Designing a nanobody against a Uma2 family endonuclease

The target is a Uma2 family endonuclease from Eubacteriales: MICLPFPSIEHQRVLLNIAAEFRNYFRGKPCEVFISPLDLWLINKEKTLNFKVQRGLMLICDKAGLRESAYYGVPILIIEIISPSNQSHDRIRKYNTYMEFGVKEYWIVNPKLKTIEVYV

The starting nanobody, numbered sequentially rather than by an antibody scheme: QVQLVESGGGSVQAGGSLRLSCAASGSNIFVLPFGWYRQAPGKQRELVAAIFSAYIISYADFVKGRFTISRDNAKNTVYLQMNSLKPEDTAVYYCKATIILLGAPIEIYHYWGQGTQVTVSS

Modelled complex:
């Protein structure tokens, strides 16, 4: 059995605050927000890649790919909330992969540095 | 302390154009959705247009392609380009913003501007 570190209180507060605002904004609208963890299968004409979104949320407007425990498709927006211990050095690779599959926006929220980076 | 400042209102003849601006001021802020609302005398305030992100924009049905909402994230500013204006567009136009204060902890607040008058003469 593998035990993963629990998200910090700060991470949980940030996730909850952002998720609640998205949930309220998209109530009655076609797009829907999902919080982590969520199994994501990005699909384009050539390939399919699996991501386990562990520390964030995604906004899905094309709901045809929703299944019982996974999403097969392309979210319009992916948000990652990072911490000093897992500050990704591969954010460029993630960005390139997400854009290759057609994700429109990728946000990196850094609560410690008080930044939100927006990649379009 | 966050403030929303609207500008660009005024008087115009029917068929004319106006461009409204709304700038959010404050340090360590990120503006999530911006929206424009309007209120004519004796009527309820109604949504005109909202921009959540570059790809997520909504318009009220009465806009019918005449108005365009856009944002400049570097300036924390939202714009409403209003073309083909009609007398029924006469109202006070309000900016509404959801603001993330980038502190510890991160906090989310909703703000309204004080409004800018738009008057369209026939």
């Amino acid at each position: 059995m593998i035990c993963l570190p629990f998200p910090s209180i700060e991470h949980q507060r940030v996730l909850l605050n952002i998720a609640a605002e998205f949930r309220n904004y998209f109530r009655g609208k076609p797009c829907e927000v999902f919080i982590s963890p969520l199994d994501l299968w990005l699909i384009n004409k050539e390939k399919t890649l699996n991501f386990k979104v562990q520390r964030g949320l995604m906004l899905i407007c094309d709901k045809a790919g929703l299944r019982e425990s996974a999403y097969y498709g392309v979210p319009i927006l992916i948000i990652e909330i990072i911490s000093p211990s897992n500050q990704s050095h591969d954010r460029i690779r993630k960005y390139n992969t997400y854009m290759e599959f057609g994700v429109k926006e990728y946000w990196i929220v850094n609560p410690k540095l008080k930044t939100i980076e927006v990649y379009v | 302390q966050v403030q929303l400042v609207e500008s660009g209102g005024g008087s115009v003849q029917a068929g004319g154009s106006l461009r409204l601006s709304c700038a959010a001021s404050g340090s360590n802020i990120f503006v999530l959705p911006f929206g424009w609302y309007r209120q004519a005398p004796g009527k309820q305030r109604e949504l005109v247009a909202a921009i959540f992100s570059a790809y997520i924009i909504s318009y009220a049905d009465f806009v019918k392609g005449r108005f365009t909402i856009s944002r400049d994230n570097a300036k924390n500013t939202v714009y409403l380009q209003m073309n083909s204006l009609k007398p029924e567009d006469t109202a006070v136009y309000y900016c509404k913003a959801t603001i993330i204060l980038l502190g510890a902890p991160i906090e989310i607040y909703h703000y309204w501007g004080q409004g800018t008058q738009v008057t369209v003469s026939s």

All structures and binding effects here are computed predictions, not laboratory measurements.

1. What happens with F to L at position 30 in CDR1 and F to V at position 52 in CDR2? Computed binding goes down. L30 keeps target W107 and I116 but trades V118 for I18, while V52 keeps target F22 and Y25 but loses F26. Smaller side chains may cover these hydrophobic patches less well, though either mutation could be responsible.

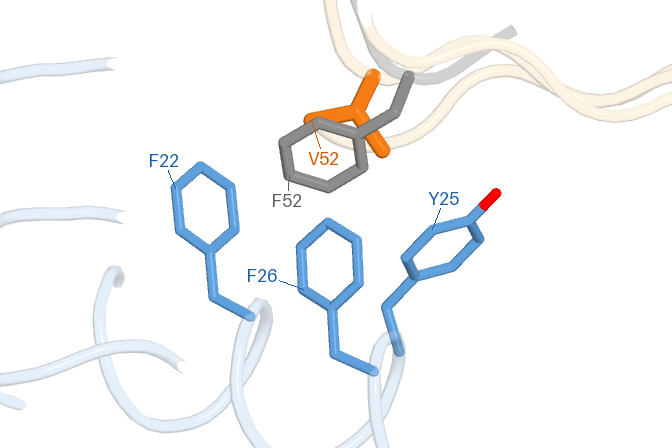
F to V at binder position 52 near target F22, Y25 and F26, with the old side chain gray, the new one orange and target residues blue. Dashes in these pictures mark polar contacts in a single prediction; the text follows the consensus of the predictions, so the two can differ.

2. How does CDR3 take T to I at position 98 and I to S at position 106? This design outperforms the start in silico and becomes the baseline. I98 rests against target E21, as the threonine did. S106 gives up nonpolar contact with target V14 and P111 but hydrogen bonds to E10. This comparison alone cannot divide the credit.

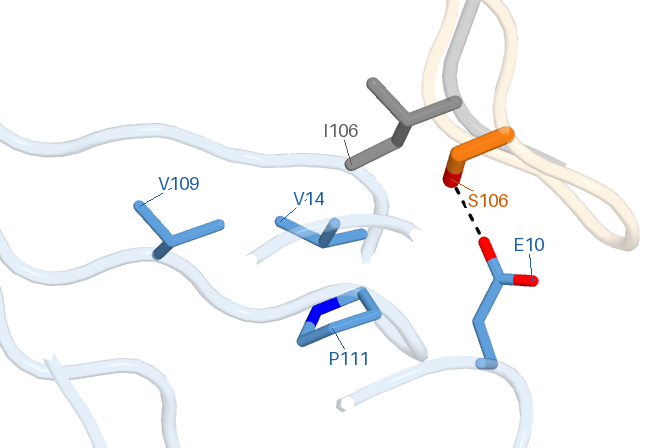
I to S at binder position 106, with target E10, V14 and P111.

3. What about the reverse, S to I at position 106? Computed binding goes up, giving a new baseline. The hydrogen bonds to target E10 and N17 disappear and contact with V14 and P111 returns, suggesting that this spot prefers a hydrophobic side chain. I98 is now the only difference from the start, so it accounts for the net gain.

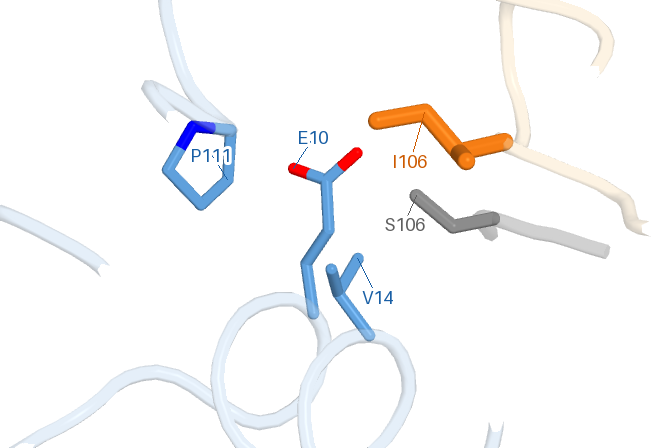
S to I at binder position 106, with target E10, V14 and P111.

4. What comes of combining F to V at position 30, Y to I at 55, L to W at 102 and G to Y at 103? Together they are predicted to destabilize the complex greatly, and the baseline stays. V30 loses target W107 and V118, W102 trades I116 for P111, and Y103 finds no lasting partner. I55 adds target I76. Thinner coverage of the target's strands is a plausible cause, but no mutation is isolated.

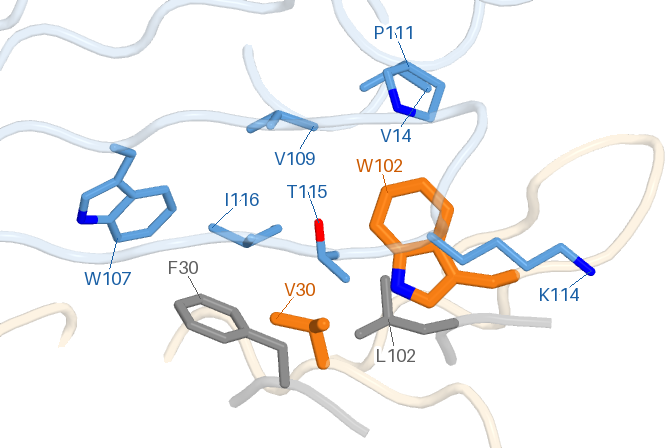
L to W at binder position 102 and F to V at 30, with target W107, P111, K114 and I116.

5. In CDR2, what follows from I to V at position 56 and S to D at position 58? The pair is expected to enhance affinity and is carried forward. V56 retains target F26 and I76 while letting go of L59 and L77. Position 58 exchanges a hydrogen bond to target Y25 for a salt bridge with K29, and that charge pairing may outweigh the lost packing.

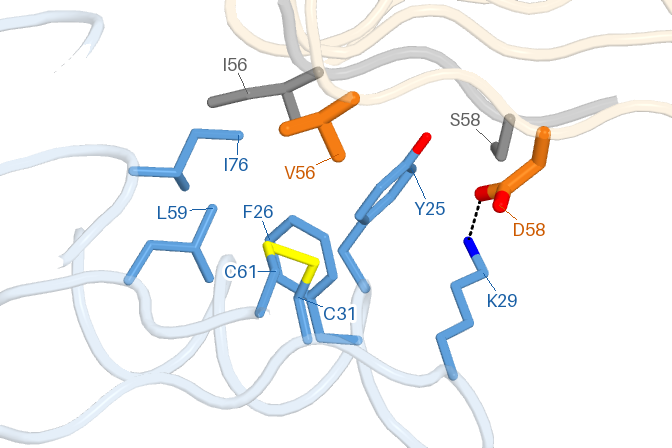
I to V at binder position 56 and S to D at 58, with target Y25, F26, K29 and I76.

6. How do P to D at position 33 and F to R at position 52 fare? Computed binding goes down sharply, so neither is kept. D33 only grazes target Y25, which the proline lay against. R52 still meets target F22, Y25 and F26 but loses L59 and W107. Putting charges into such nonpolar surroundings is probably costly.

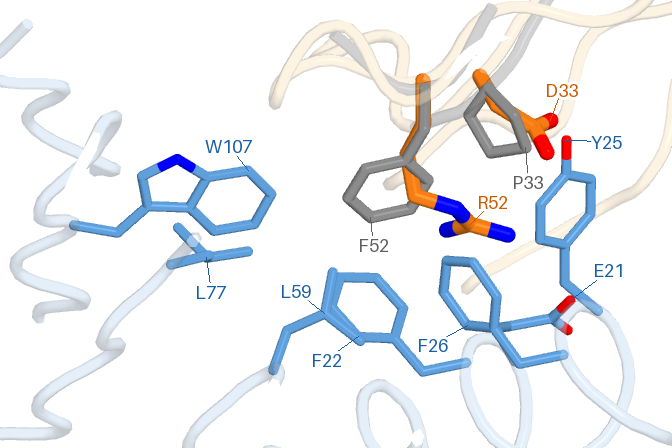
F to R at binder position 52 and P to D at 33, with target F22, Y25, F26 and W107.

7. And P to S at position 33 with I to Q at position 108? The design badly underperforms the baseline in silico and is dropped. S33 leaves target Y25, and Q108 keeps N17 and E21 but loses I18. Binder F52 also slips off target F26. New backbone hydrogen bonds from CDR2 to target E105 apparently cannot repay the lost nonpolar contact.

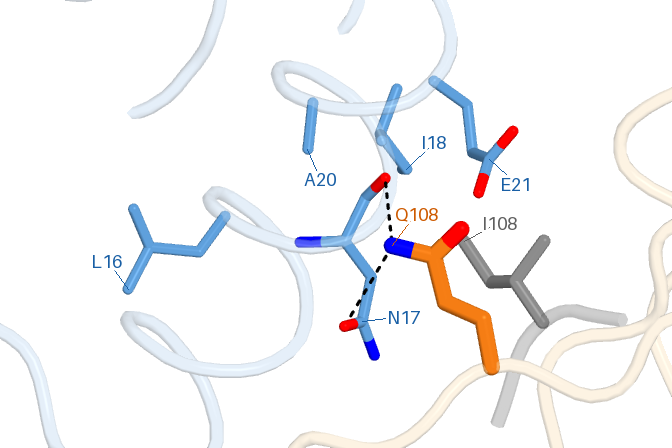
I to Q at binder position 108, with target N17, I18 and E21.

8. What is the effect of A to M at position 50 and F to Y at position 52? They are expected to hurt considerably, leaving the baseline in place. M50 makes fuller contact with target Y25, but binder P33 loses it. Y52 keeps only target F22 and Y25, shedding F26, L59 and W107. The added hydroxyl may suit this hydrophobic patch poorly, or the methionine may crowd it.

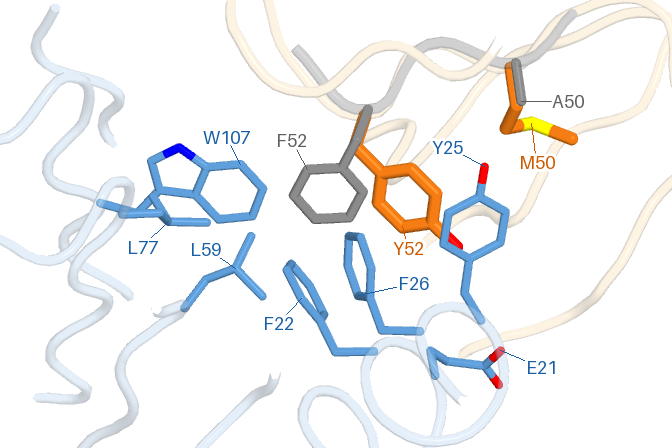
F to Y at binder position 52 and A to M at 50, with target F22, Y25, F26 and L59.

9. Where do P to I at position 33 and L to W at position 102 lead? They are expected to reduce affinity and are set aside. W102 keeps target K114 and I116 and adds T115, but I33 has no stable contact and binder V56 loses target F26. Those losses around the target's aromatic residues may matter more than the tryptophan's extra reach.

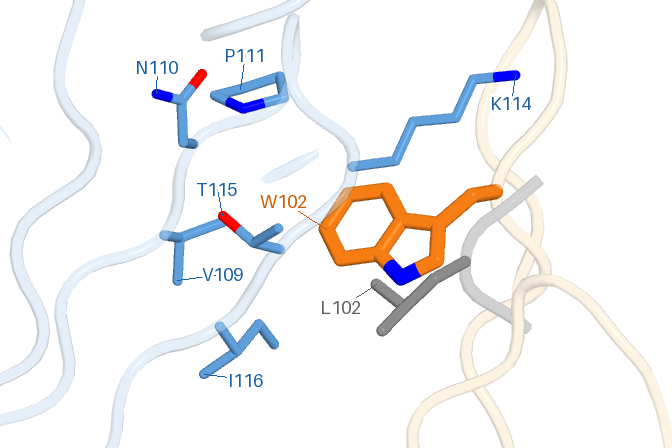
L to W at binder position 102, with target K114, T115 and I116.

10. How about F to Y at position 30 and A to R at position 104? Computed binding goes down, and the baseline stands. Y30 holds target W107 and V118 but loses I116, while R104, like the alanine, merely brushes target K114. A more polar ring may fit the strands less well, and a positive charge near a lysine could also be unfavorable.

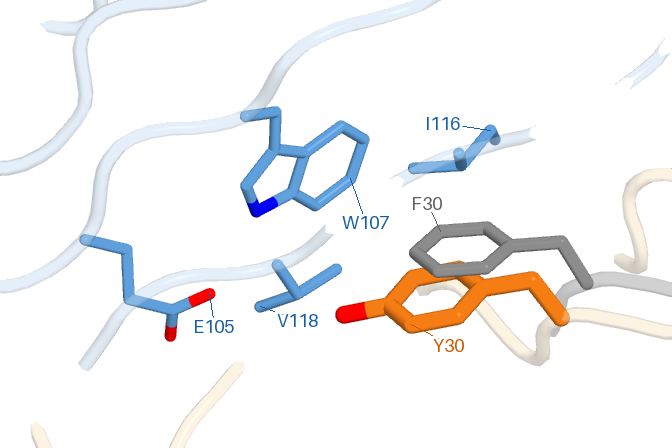
F to Y at binder position 30, with target W107, I116 and V118.

11. What results from P to L at position 33, S to G at 53, A to Y at 54 and Y to S at 55? The set is predicted to stabilize the complex and becomes the baseline. L33 maintains contact with target Y25, joined by framework residue L47. G53 gives up a hydrogen bond to target E105, but Y54 and S55 both bond to it through the backbone, and the serine adds another hydrogen bond. Y54, unlike the alanine, also reaches target V118. The loop seems better matched to the strands, though the credit belongs to the group.

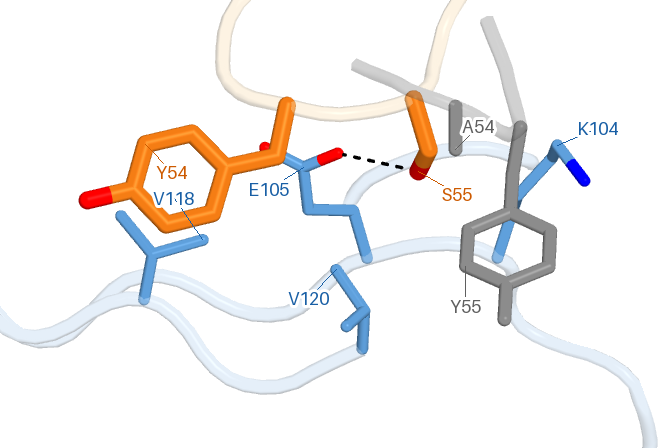
Y to S at binder position 55 and A to Y at 54, with target K104, E105 and V118 and the old binder overlaid on the new pose.

12. How does CDR1 respond to L to P at position 32 and L to R at position 33? The design underperforms in silico and is not kept. P32 still touches target F22 and W107, and R33 still touches Y25, so their own contacts do not explain the result. Nearby, binder L47 and A50 lose target Y25, which may contribute.

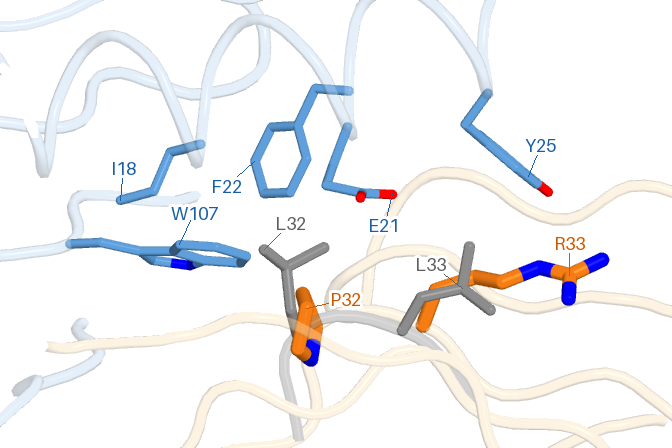
L to P at binder position 32 and L to R at 33, with target F22, Y25 and W107.

13. What do D to L at position 58 and I to S at position 106 do? They are expected to reduce affinity greatly, so the baseline remains. L58 lies against target Y25 and K29 but forms neither the hydrogen bond nor the salt bridge. S106 loses target V14, P111 and K114, making just a backbone hydrogen bond to N17. Serine already trailed isoleucine here in design 3, and losing the charge pair probably adds to the cost.

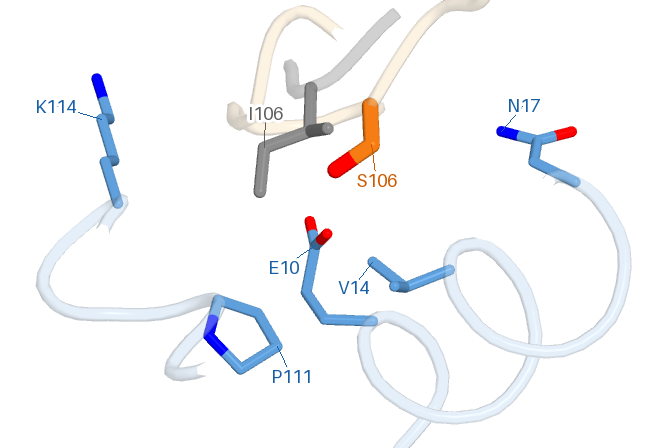
I to S at binder position 106, with target V14, N17, P111 and K114.

14. What changes with G to R at position 53 and L to I at position 102? The pair is expected to hurt and is left behind. R53 reaches target W107, which the glycine hardly met, but I102 loses I116 and keeps only K114. Branching closer to the backbone may shorten its reach, although the arginine's charge could also be the problem.

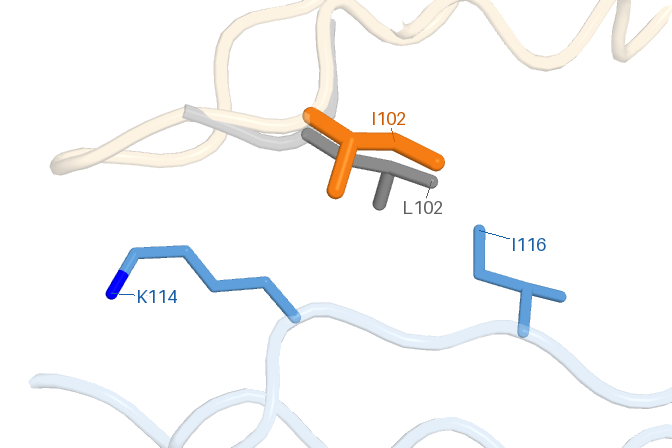
L to I at binder position 102, with target K114 and I116.

15. And G to A at position 53 on its own? Computed binding is about the same, and the baseline is retained. The new methyl group meets target W107, while binder L47 and D58 lose some contact with target Y25. Glycine therefore seems not to be essential here.

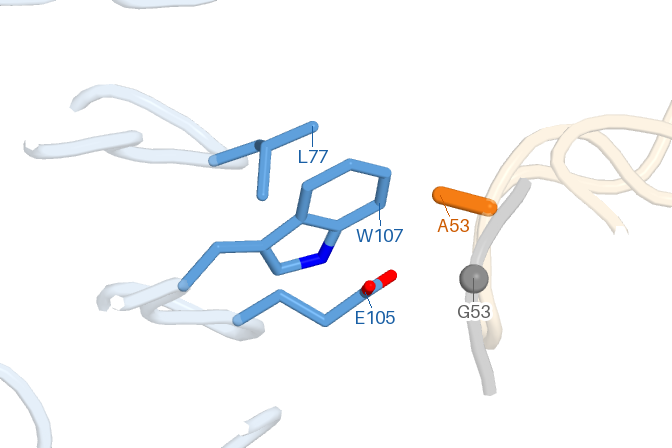
G to A at binder position 53, with target L77, E105 and W107.

16. What about F to L at position 52 with G to Q at position 53? Predicted affinity hardly moves, so the baseline stays. L52 keeps target F22 but loses Y25 and F26, while Q53 gains W107 and V118. The glutamine may compensate for the missing ring, so this does not show that leucine alone would be tolerated.

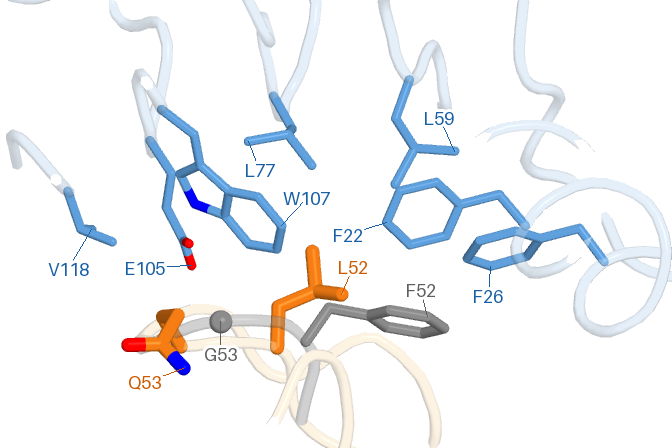
F to L at binder position 52 and G to Q at 53, with target F22, F26, W107 and V118.

17. How do L to I at position 32 and V to H at position 56 compare with the baseline? They perform about equally in silico and are not adopted. I32 moves from target F22 and W107 to E21, and H56 keeps I76 while trading E105 for F26. Binder D58 loses its salt bridge to target K29, so that bridge may be dispensable when other contacts shift.

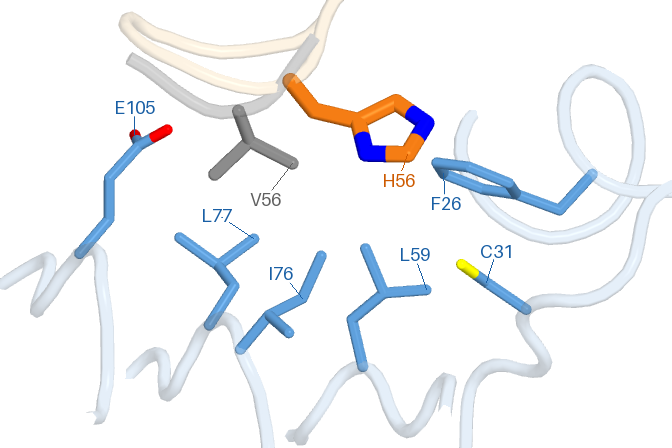
V to H at binder position 56, with target F26, I76 and E105.

The best design overall is design 11, which far outperforms the start in silico and has a confidently predicted interface. It carries L33, G53, Y54, S55, V56, D58 and I98: QVQLVESGGGSVQAGGSLRLSCAASGSNIFVLLFGWYRQAPGKQRELVAAIFGYSVIDYADFVKGRFTISRDNAKNTVYLQMNSLKPEDTAVYYCKAIIILLGAPIEIYHYWGQGTQVTVSS

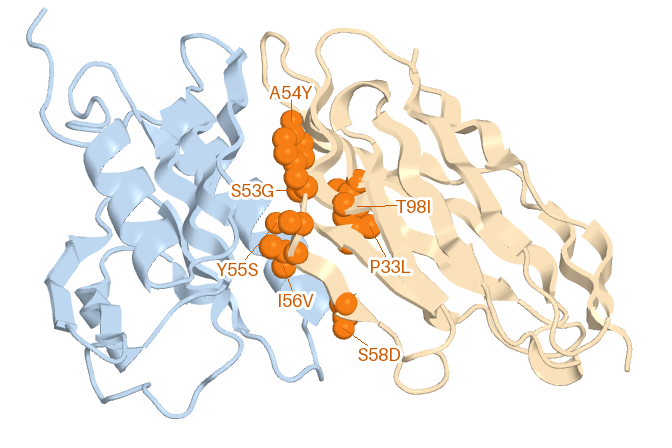
The final complex, with the target pale blue, the binder pale orange and side chains that differ from the start as orange spheres.

For this target, the predictions favor broad hydrophobic coverage with a few polar anchors. Binder F30 spans target W107, I116 and V118, while F52 meets F22, Y25 and F26, supported by L32 and L33. In CDR3 they favor I98 against target E21, L102 against K114 and I116, I106 against V14 and P111, and I108 against N17, I18 and E21. The preferences for isoleucine at 98 and 106 are the best isolated.

The modelled polar anchors are hydrogen bonds from binder Y54 and S55 to target E105 and from H110 to E21, plus the pairing of D58 with K29. Position 53 appears to accept glycine or alanine.

The predictions disfavor serine at 106 and, on evidence from combined mutations, smaller or more polar residues at 30, valine, tyrosine or arginine at 52, polar or charged residues at 33, tryptophan or isoleucine at 102, and glutamine at 108.